Q: The target is a virulence factor domain-containing protein from Pseudomonadota: MAALTIVSWRGIPAQVIVKQGRKSAKVLLSPRFQHAIDRAAMRAGKGGSEAYMADWQRGAPRECGDDLQAEAEAEAARIEARFDDEALKRLVRQKGLACPA

The starting antibody Fv, numbered sequentially along each chain, is: VH: QVQLVQSGAEVKKPGSSVKVSCKASGYTDLVNAIHWVRQAPGQGLEWIGVILEESGEAAYNQKFKGRATITADKSTSTAYMELSSLRSEDTAVYYCARGGFDISTLTETPEVWGQGTLVTVSS VL: QIQLTQSPSSLSASVGDRVTITCSASSSVYSVYWYQQKPGKAPKAWIYKTSNLESGVPSRFSGSGSGTDYTLTISSLQPEDFATYYCQQQYDEPLTFGGGTKVEIK

Folding the sequences together gives this model.
Amino acid sequence: MAALTIVSWRGIPAQVIVKQGRKSAKVLLSPRFQHAIDRAAMRAGKGGSEAYMADWQRGAPRECGDDLQAEAEAEAARIEARFDDEALKRLVRQKGLACPA
Amino acid sequence: QVQLVQSGAEVKKPGSSVKVSCKASGYTDLVNAIHWVRQAPGQGLEWIGVILEESGEAAYNQKFKGRATITADKSTSTAYMELSSLRSEDTAVYYCARGGFDISTLTETPEVWGQGTLVTVSS
Amino acid sequence: QIQLTQSPSSLSASVGDRVTITCSASSSVYSVYWYQQKPGKAPKAWIYKTSNLESGVPSRFSGSGSGTDYTLTISSLQPEDFATYYCQQQYDEPLTFGGGTKVEIK
């Protein structure tokens, strides 16, 4: 069984990783995600600080099929569709938090 | 192994501007922060600001906001720091420093510094 | 902004001596970072997150502290350790450095 994880900065996803034993596939999301992460981090006052690094997270692993690249690409496509530009703008305003603090 | 190579020394007149470059060589597939720090002769270290290379987002020490502009060109792996309205007090060695983060392993990479660029401001 | 005060500003010591450098922050930081700088050279990252030695740093170096008070200790000073040492905080912008401690051979 392969395991799929999503790496995020707070609530903003950046990369999909699918692993099976020593094999892995990684799909980086489109640049607008990293741009949103950086803007959220700067808005939170963390862009140049050690706390920026501390807020990167690996999500809970989920079982997936054995075609690692296909599984990673499919999940990346779902994330791209779910987080349109307006959704990312909202996350930036909220400093990357999914709910207002 | 990442190396940072900075542009050469500059002599400038008061009121002019200087733009120092910092080129990364080696593997750069990480999320990178490029910091700029200066050191006046015989003095300590002073942080100017930071740029997050992928997005081009920058933050500045308020002391330099309005005079300092930090930019990056991803296509050439080069960061720039421009300081305008130069004064004699701006005479210093200007360093770039790179910190990287591998998001697939959630690990920080070792901090690497450029060799420094001496900027002399004299009339 | 957070000011870092290093003590002493300079010291003179013999090879084999135990040397302690302090770094005091004007408000609480969670960790400090230490740099070694030799004349005419760029600073080198030396200790990160208070107590973690960078790759290649000899084990005679150690760092400790919390809150506002941090130390760098050299258990048995060696000739190659004569340099200026800076602490830095990365907790709050602007990032700030201590004034430096110059370690000289007696």

A: All structures and changes in binding described here are computed, not measured.

Q: VH Glu57 lies against target Asp38, Arg39 and Met42, forming a salt bridge with Arg39. Would mutating glutamate 57 to valine strengthen the predicted grip?

A: No, the modelled grip weakens. Valine keeps only Met42, so losing the charge pairing probably hurts.

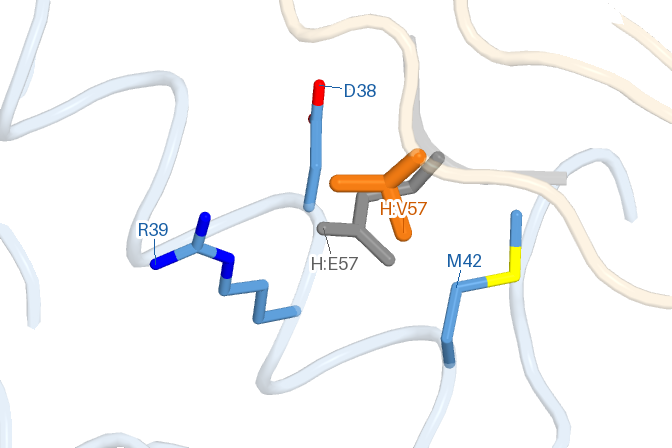
VH glutamate 57 (gray) to valine (orange), with target Asp38, Arg39 and Met42 (blue). The close-ups each come from a single predicted structure, whose polar contacts are dashed; a bond that most other predictions lack is treated as absent in the text.

Q: VH Ile103 contacts target Gln15 and Trp56. Does isoleucine 103 to valine, with VH glutamate 57 to arginine, strengthen the computed hold?

A: No, predicted binding gets far weaker, and no reliable pose emerges. Arginine may repel target Arg39, though either mutation could be responsible.

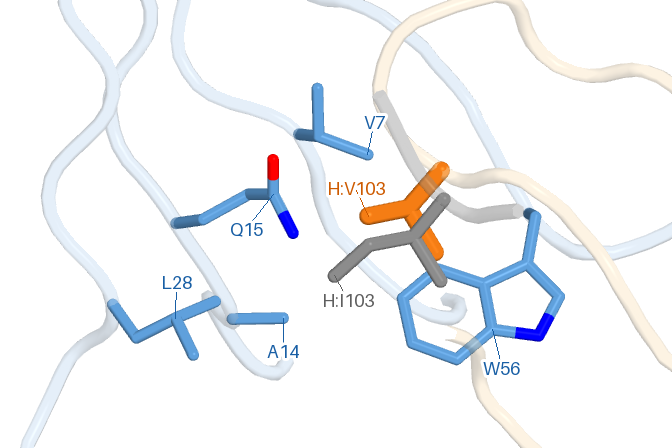
VH isoleucine 103 to valine, with target Gln15, Leu28 and Trp56.

Q: VH Ala58 grazes target Met42. Would alanine 58 to tyrosine be expected to mature affinity?

A: No, predicted affinity erodes. Tyrosine still only grazes Met42, and VH Ala59 loses its contact there, perhaps displaced by the bulky ring.

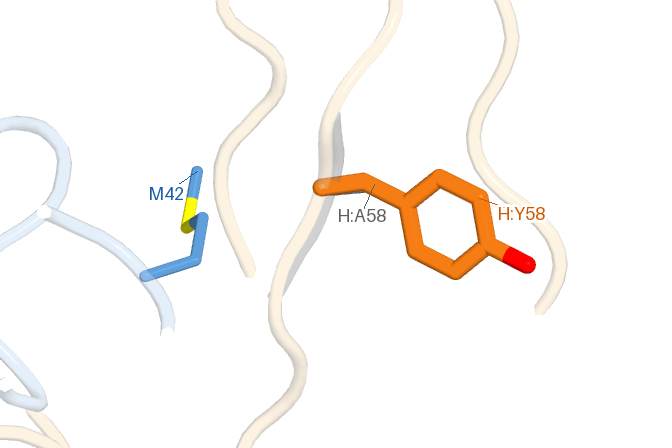
VH alanine 58 to tyrosine, with target Met42.

Q: VH Val31 rests on target Tyr52 and Trp56. Would valine 31 to leucine tighten the modelled grip?

A: Yes, predicted binding strengthens greatly, and this mutant replaces the start as the incumbent. Leucine keeps Trp56 and trades Tyr52 for target Gln34; its longer reach probably fits this patch better.

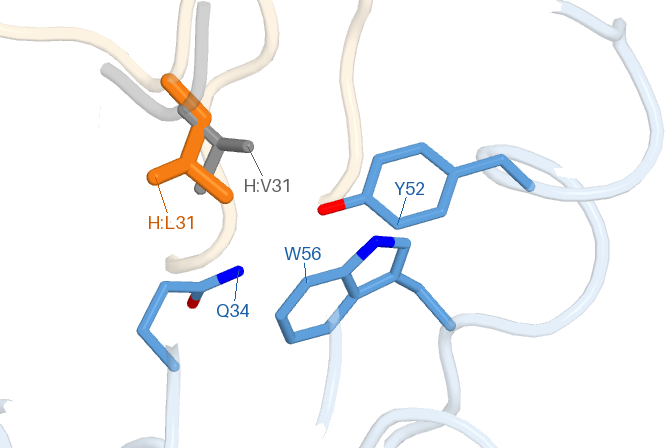
VH valine 31 to leucine, with target Gln34, Tyr52 and Trp56.

Q: VH Leu52 touches target Asp38, Met42 and Gly47, while VL Tyr33 hydrogen-bonds to target Glu50. Do VH leucine 52 to tyrosine and VL tyrosine 33 to threonine improve the predicted hold?

A: No, computed binding is much weaker, with no dependable pose. Crowding by the new ring or loss of the hydrogen bond could contribute.

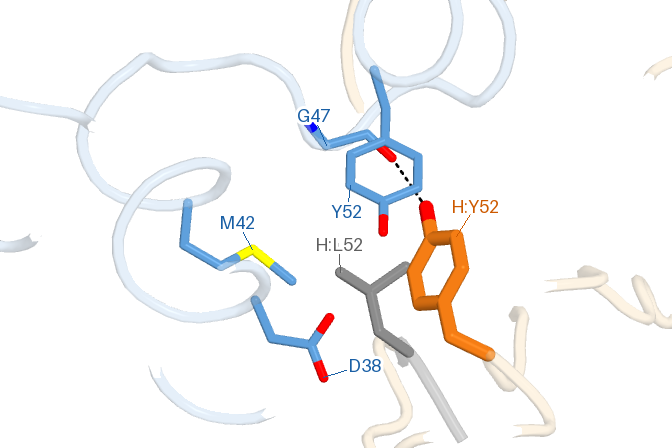
VH leucine 52 to tyrosine, with target Asp38, Met42, Gly47 and Tyr52.

Q: VH Ser104 hydrogen-bonds to target Lys26 and, through its backbone, Arg58. Would serine 104 to glutamate mature predicted affinity?

A: No, it stays flat, and serine remains. Glutamate keeps the backbone bond, touches target Ile17 and forms a salt bridge with Lys26. The cost of desolvating the charges may cancel the gain.

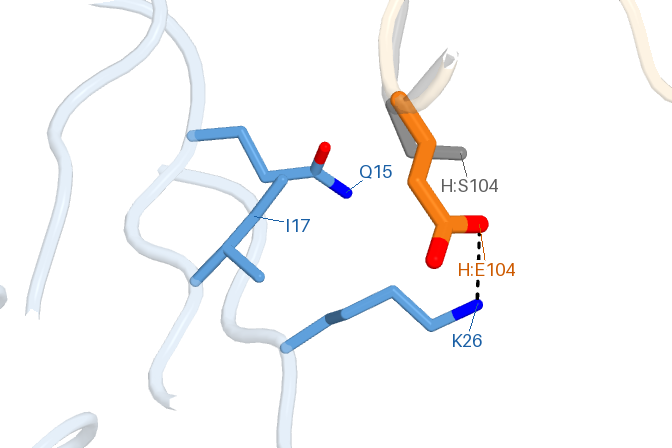
VH serine 104 to glutamate, with target Gln15, Ile17 and Lys26.

Q: VH Gly99 makes no stable target contact. Would glycine 99 to valine strengthen the computed grip?

A: Yes, predicted binding strengthens, and valine joins the incumbent. It only brushes target Met53, so contacts explain little; replacing flexible glycine may steady CDR-H3.

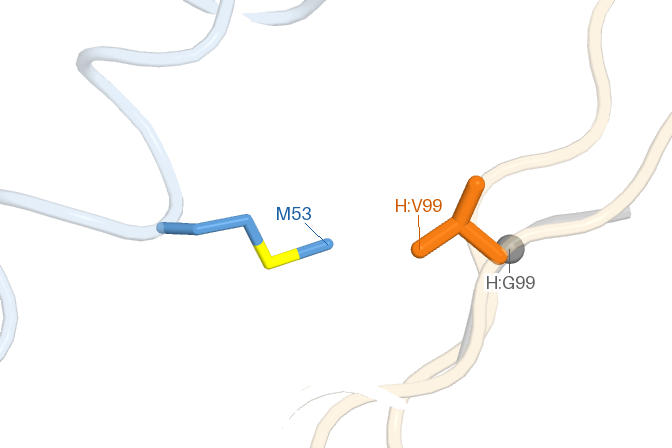
VH glycine 99 to valine, with target Met53.

Q: VL Gln90 shares a backbone hydrogen bond with target Glu50, and VL Tyr91 skims target Lys46, Ser49 and Glu50. Do glutamine 90 to phenylalanine and tyrosine 91 to glutamate strengthen the modelled hold?

A: No, predicted binding falls sharply. Phenylalanine keeps the bond and lies against target Gly48, Ser49 and Glu50, while glutamate just grazes Ser49. VL Tyr33 loses its Glu50 bond and VL Leu95 leaves Gly48. Bulk, or negative charge near Glu50, may disturb this region.

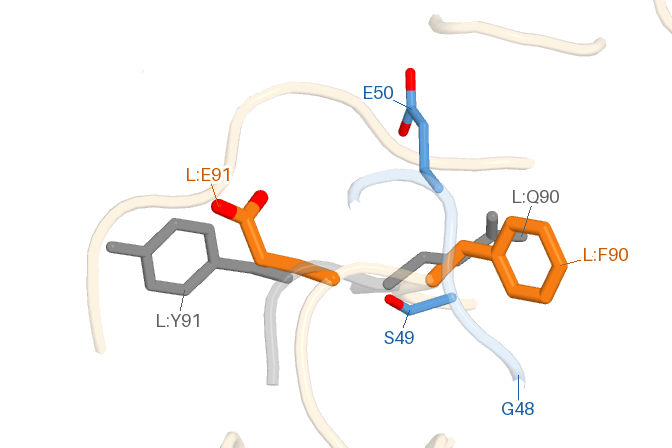
VL glutamine 90 to phenylalanine and tyrosine 91 to glutamate, with target Gly48, Ser49 and Glu50.

Q: VH Ser104 contacts target Lys26 and Arg58, and VH Leu106 lies along target Trp56, Gln57 and Arg58. Would serine 104 to threonine with leucine 106 to lysine mature computed affinity?

A: No, predicted affinity erodes severely. Threonine keeps the Arg58 bond but exchanges Lys26 for target Gln15 and Ile17. Lysine only hydrogen-bonds to the Trp56 backbone. Lost leucine packing is a plausible cause, though not isolated here.

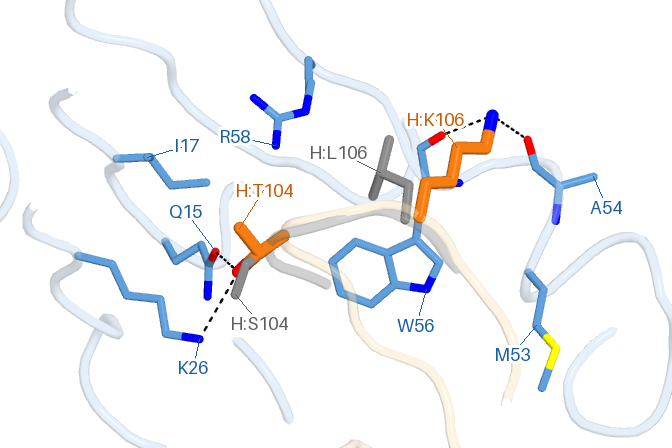
VH serine 104 to threonine and leucine 106 to lysine, with target Gln15, Ile17, Lys26, Trp56 and Arg58.

Q: VH Ala33 has no lasting target contact, and VH Ala58 skims target Met42. Would alanine 33 to isoleucine with alanine 58 to threonine tighten the predicted grip?

A: Yes, modelled binding strengthens, and both enter the incumbent. Isoleucine reaches target Tyr52, while threonine still skims Met42. Nearby, VH His35 swaps target Gly48 for a hydrogen bond to Ser49. The added hydrophobic packing may help, but neither mutation can be credited alone.

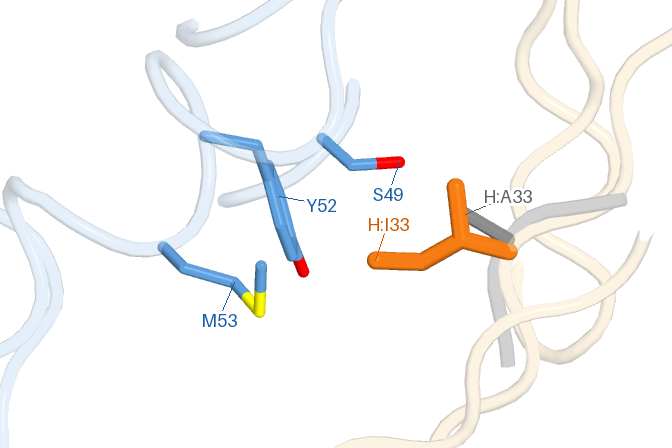
VH alanine 33 to isoleucine, with target Ser49, Tyr52 and Met53.

Q: VH Val99 now brushes target Ser49. Does valine 99 to histidine strengthen the computed hold?

A: No, predicted binding stays roughly where it was, so valine remains. Histidine scarcely reaches target Met53. Perhaps either side chain restrains the loop better than glycine.

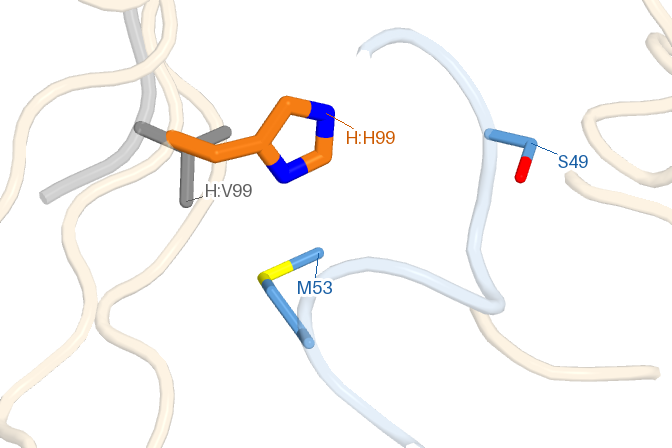
VH valine 99 to histidine, with target Ser49 and Met53.

Q: VH Glu108 contacts target Met53, and VL Leu95 contacts target Gly48. Would VH glutamate 108 to leucine with VL leucine 95 to isoleucine be expected to mature affinity?

A: No, computed affinity drops. The new leucine keeps Met53, but isoleucine loses steady contact, and VH His35 loses its bond to target Ser49. A poorer fit around Gly48 is possible, though either mutation could matter.

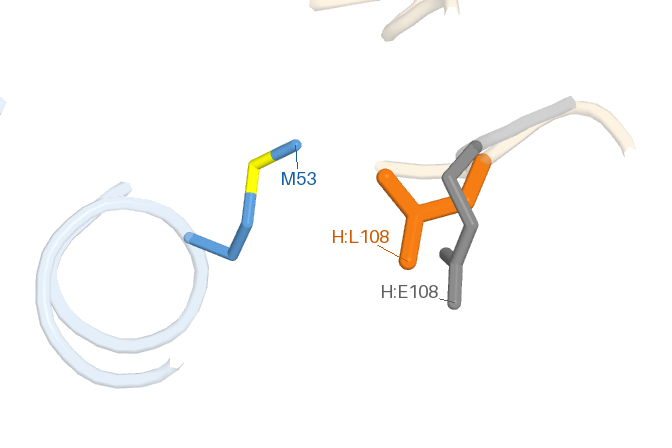
VH glutamate 108 to leucine, with target Met53.

Q: VH Leu106 still lines target Trp56, Gln57 and Arg58. Would leucine 106 to glutamate strengthen the modelled grip?

A: No, the predicted grip loosens. Glutamate touches Gln57 and bonds to the Arg58 backbone but leaves Trp56, and VH Thr105 loses its Arg58 bond. As with lysine, a charged group seems a poor substitute for hydrophobic packing.

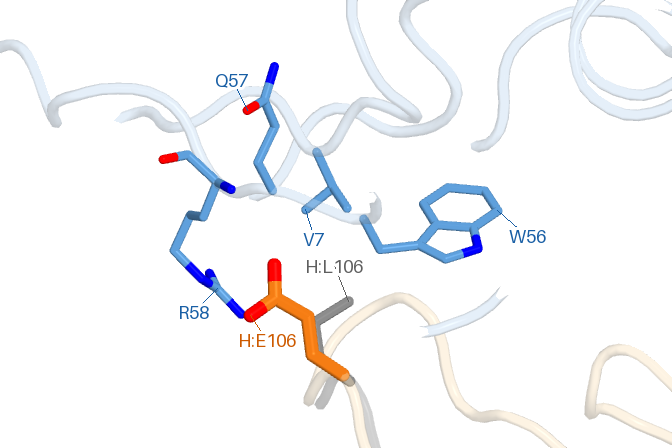
VH leucine 106 to glutamate, with target Trp56, Gln57 and Arg58.

Q: VL Gln90 now rests against target Glu50 and hydrogen-bonds to the backbones of Glu50 and Ala51. Does glutamine 90 to methionine improve the predicted hold?

A: No, computed binding is about the same, and glutamine stays. Methionine makes just a backbone bond with Glu50, suggesting that the side-chain amide is dispensable.

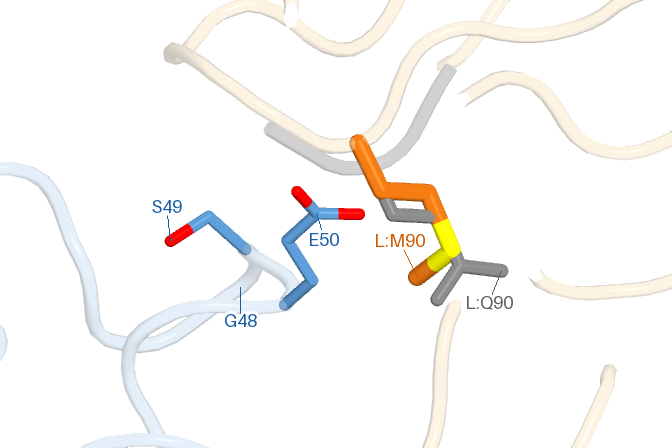
VL glutamine 90 to methionine, with target Gly48, Ser49 and Glu50.

Q: VH Phe101 sits against target Met53 and Trp56, and VH Glu108 against Met53. Would phenylalanine 101 to tyrosine with glutamate 108 to tyrosine mature modelled affinity?

A: No, predicted affinity erodes. VH Tyr101 keeps Trp56 but trades Met53 packing for a bond to its backbone, while VH Tyr108 contacts Met53. The larger side chains may crowd this spot, but their effects cannot be separated.

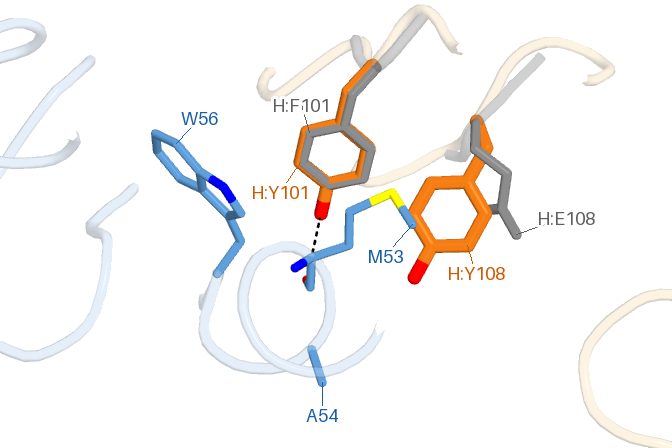
VH phenylalanine 101 and glutamate 108 to tyrosine, with target Met53, Ala54 and Trp56.

Q: Would VH phenylalanine 101 to leucine, at that same Met53 and Trp56 patch of the target, strengthen the computed grip?

A: No, predicted binding holds roughly level, so the incumbent stands. Leucine keeps both contacts, suggesting that hydrophobicity matters more than aromaticity.

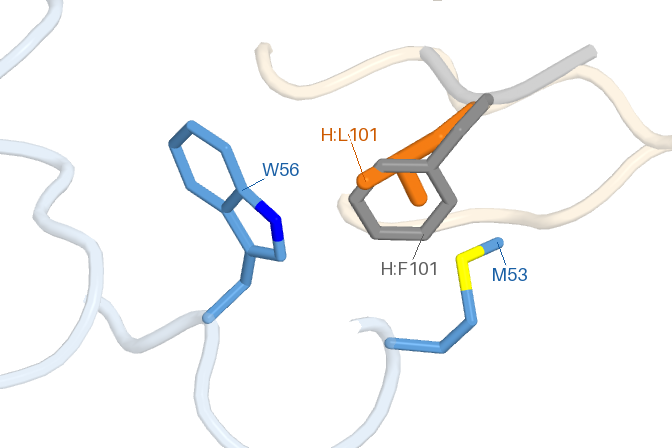
VH phenylalanine 101 to leucine, with target Met53 and Trp56.

Q: Which mutant ranks best overall?

A: The one combining VH valine 31 to leucine, alanine 33 to isoleucine, alanine 58 to threonine and glycine 99 to valine. It has a confidently modelled interface and is predicted to bind far better than the start: VH: QVQLVQSGAEVKKPGSSVKVSCKASGYTDLLNIIHWVRQAPGQGLEWIGVILEESGETAYNQKFKGRATITADKSTSTAYMELSSLRSEDTAVYYCARVGFDISTLTETPEVWGQGTLVTVSS VL: QIQLTQSPSSLSASVGDRVTITCSASSSVYSVYWYQQKPGKAPKAWIYKTSNLESGVPSRFSGSGSGTDYTLTISSLQPEDFATYYCQQQYDEPLTFGGGTKVEIK

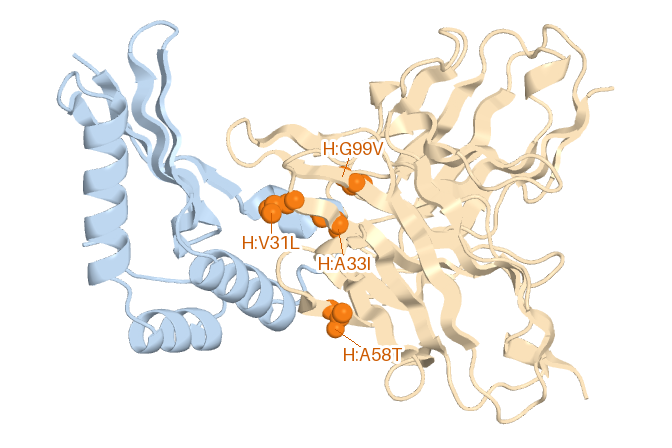
The final complex, with the target pale blue, the binder pale orange and mutated side chains as orange spheres.

Q: What does this target want from a binder?

A: The predictions favor hydrophobic side chains around target Tyr52, Met53 and Trp56: VH Leu31, Ile103, Leu106, phenylalanine or leucine at VH 101, and VH Ile33, assessed only alongside VH Thr58. They prefer valine or histidine to glycine at VH 99. Polar partners flank that core, with VH Ser55 and Glu57 facing target Asp38 and Arg39, serine or glutamate at VH 104 facing target Lys26, and VL Ser31 and Tyr33 bonding to target Glu50.

They disfavor charge at VH 106, valine at VH 57 and tyrosine at VH 58. Paired mutations also suggest, less certainly, avoiding arginine at VH 57, aromatic bulk at VH 52, VH 108 or VL 90, and negative charge at VL 91.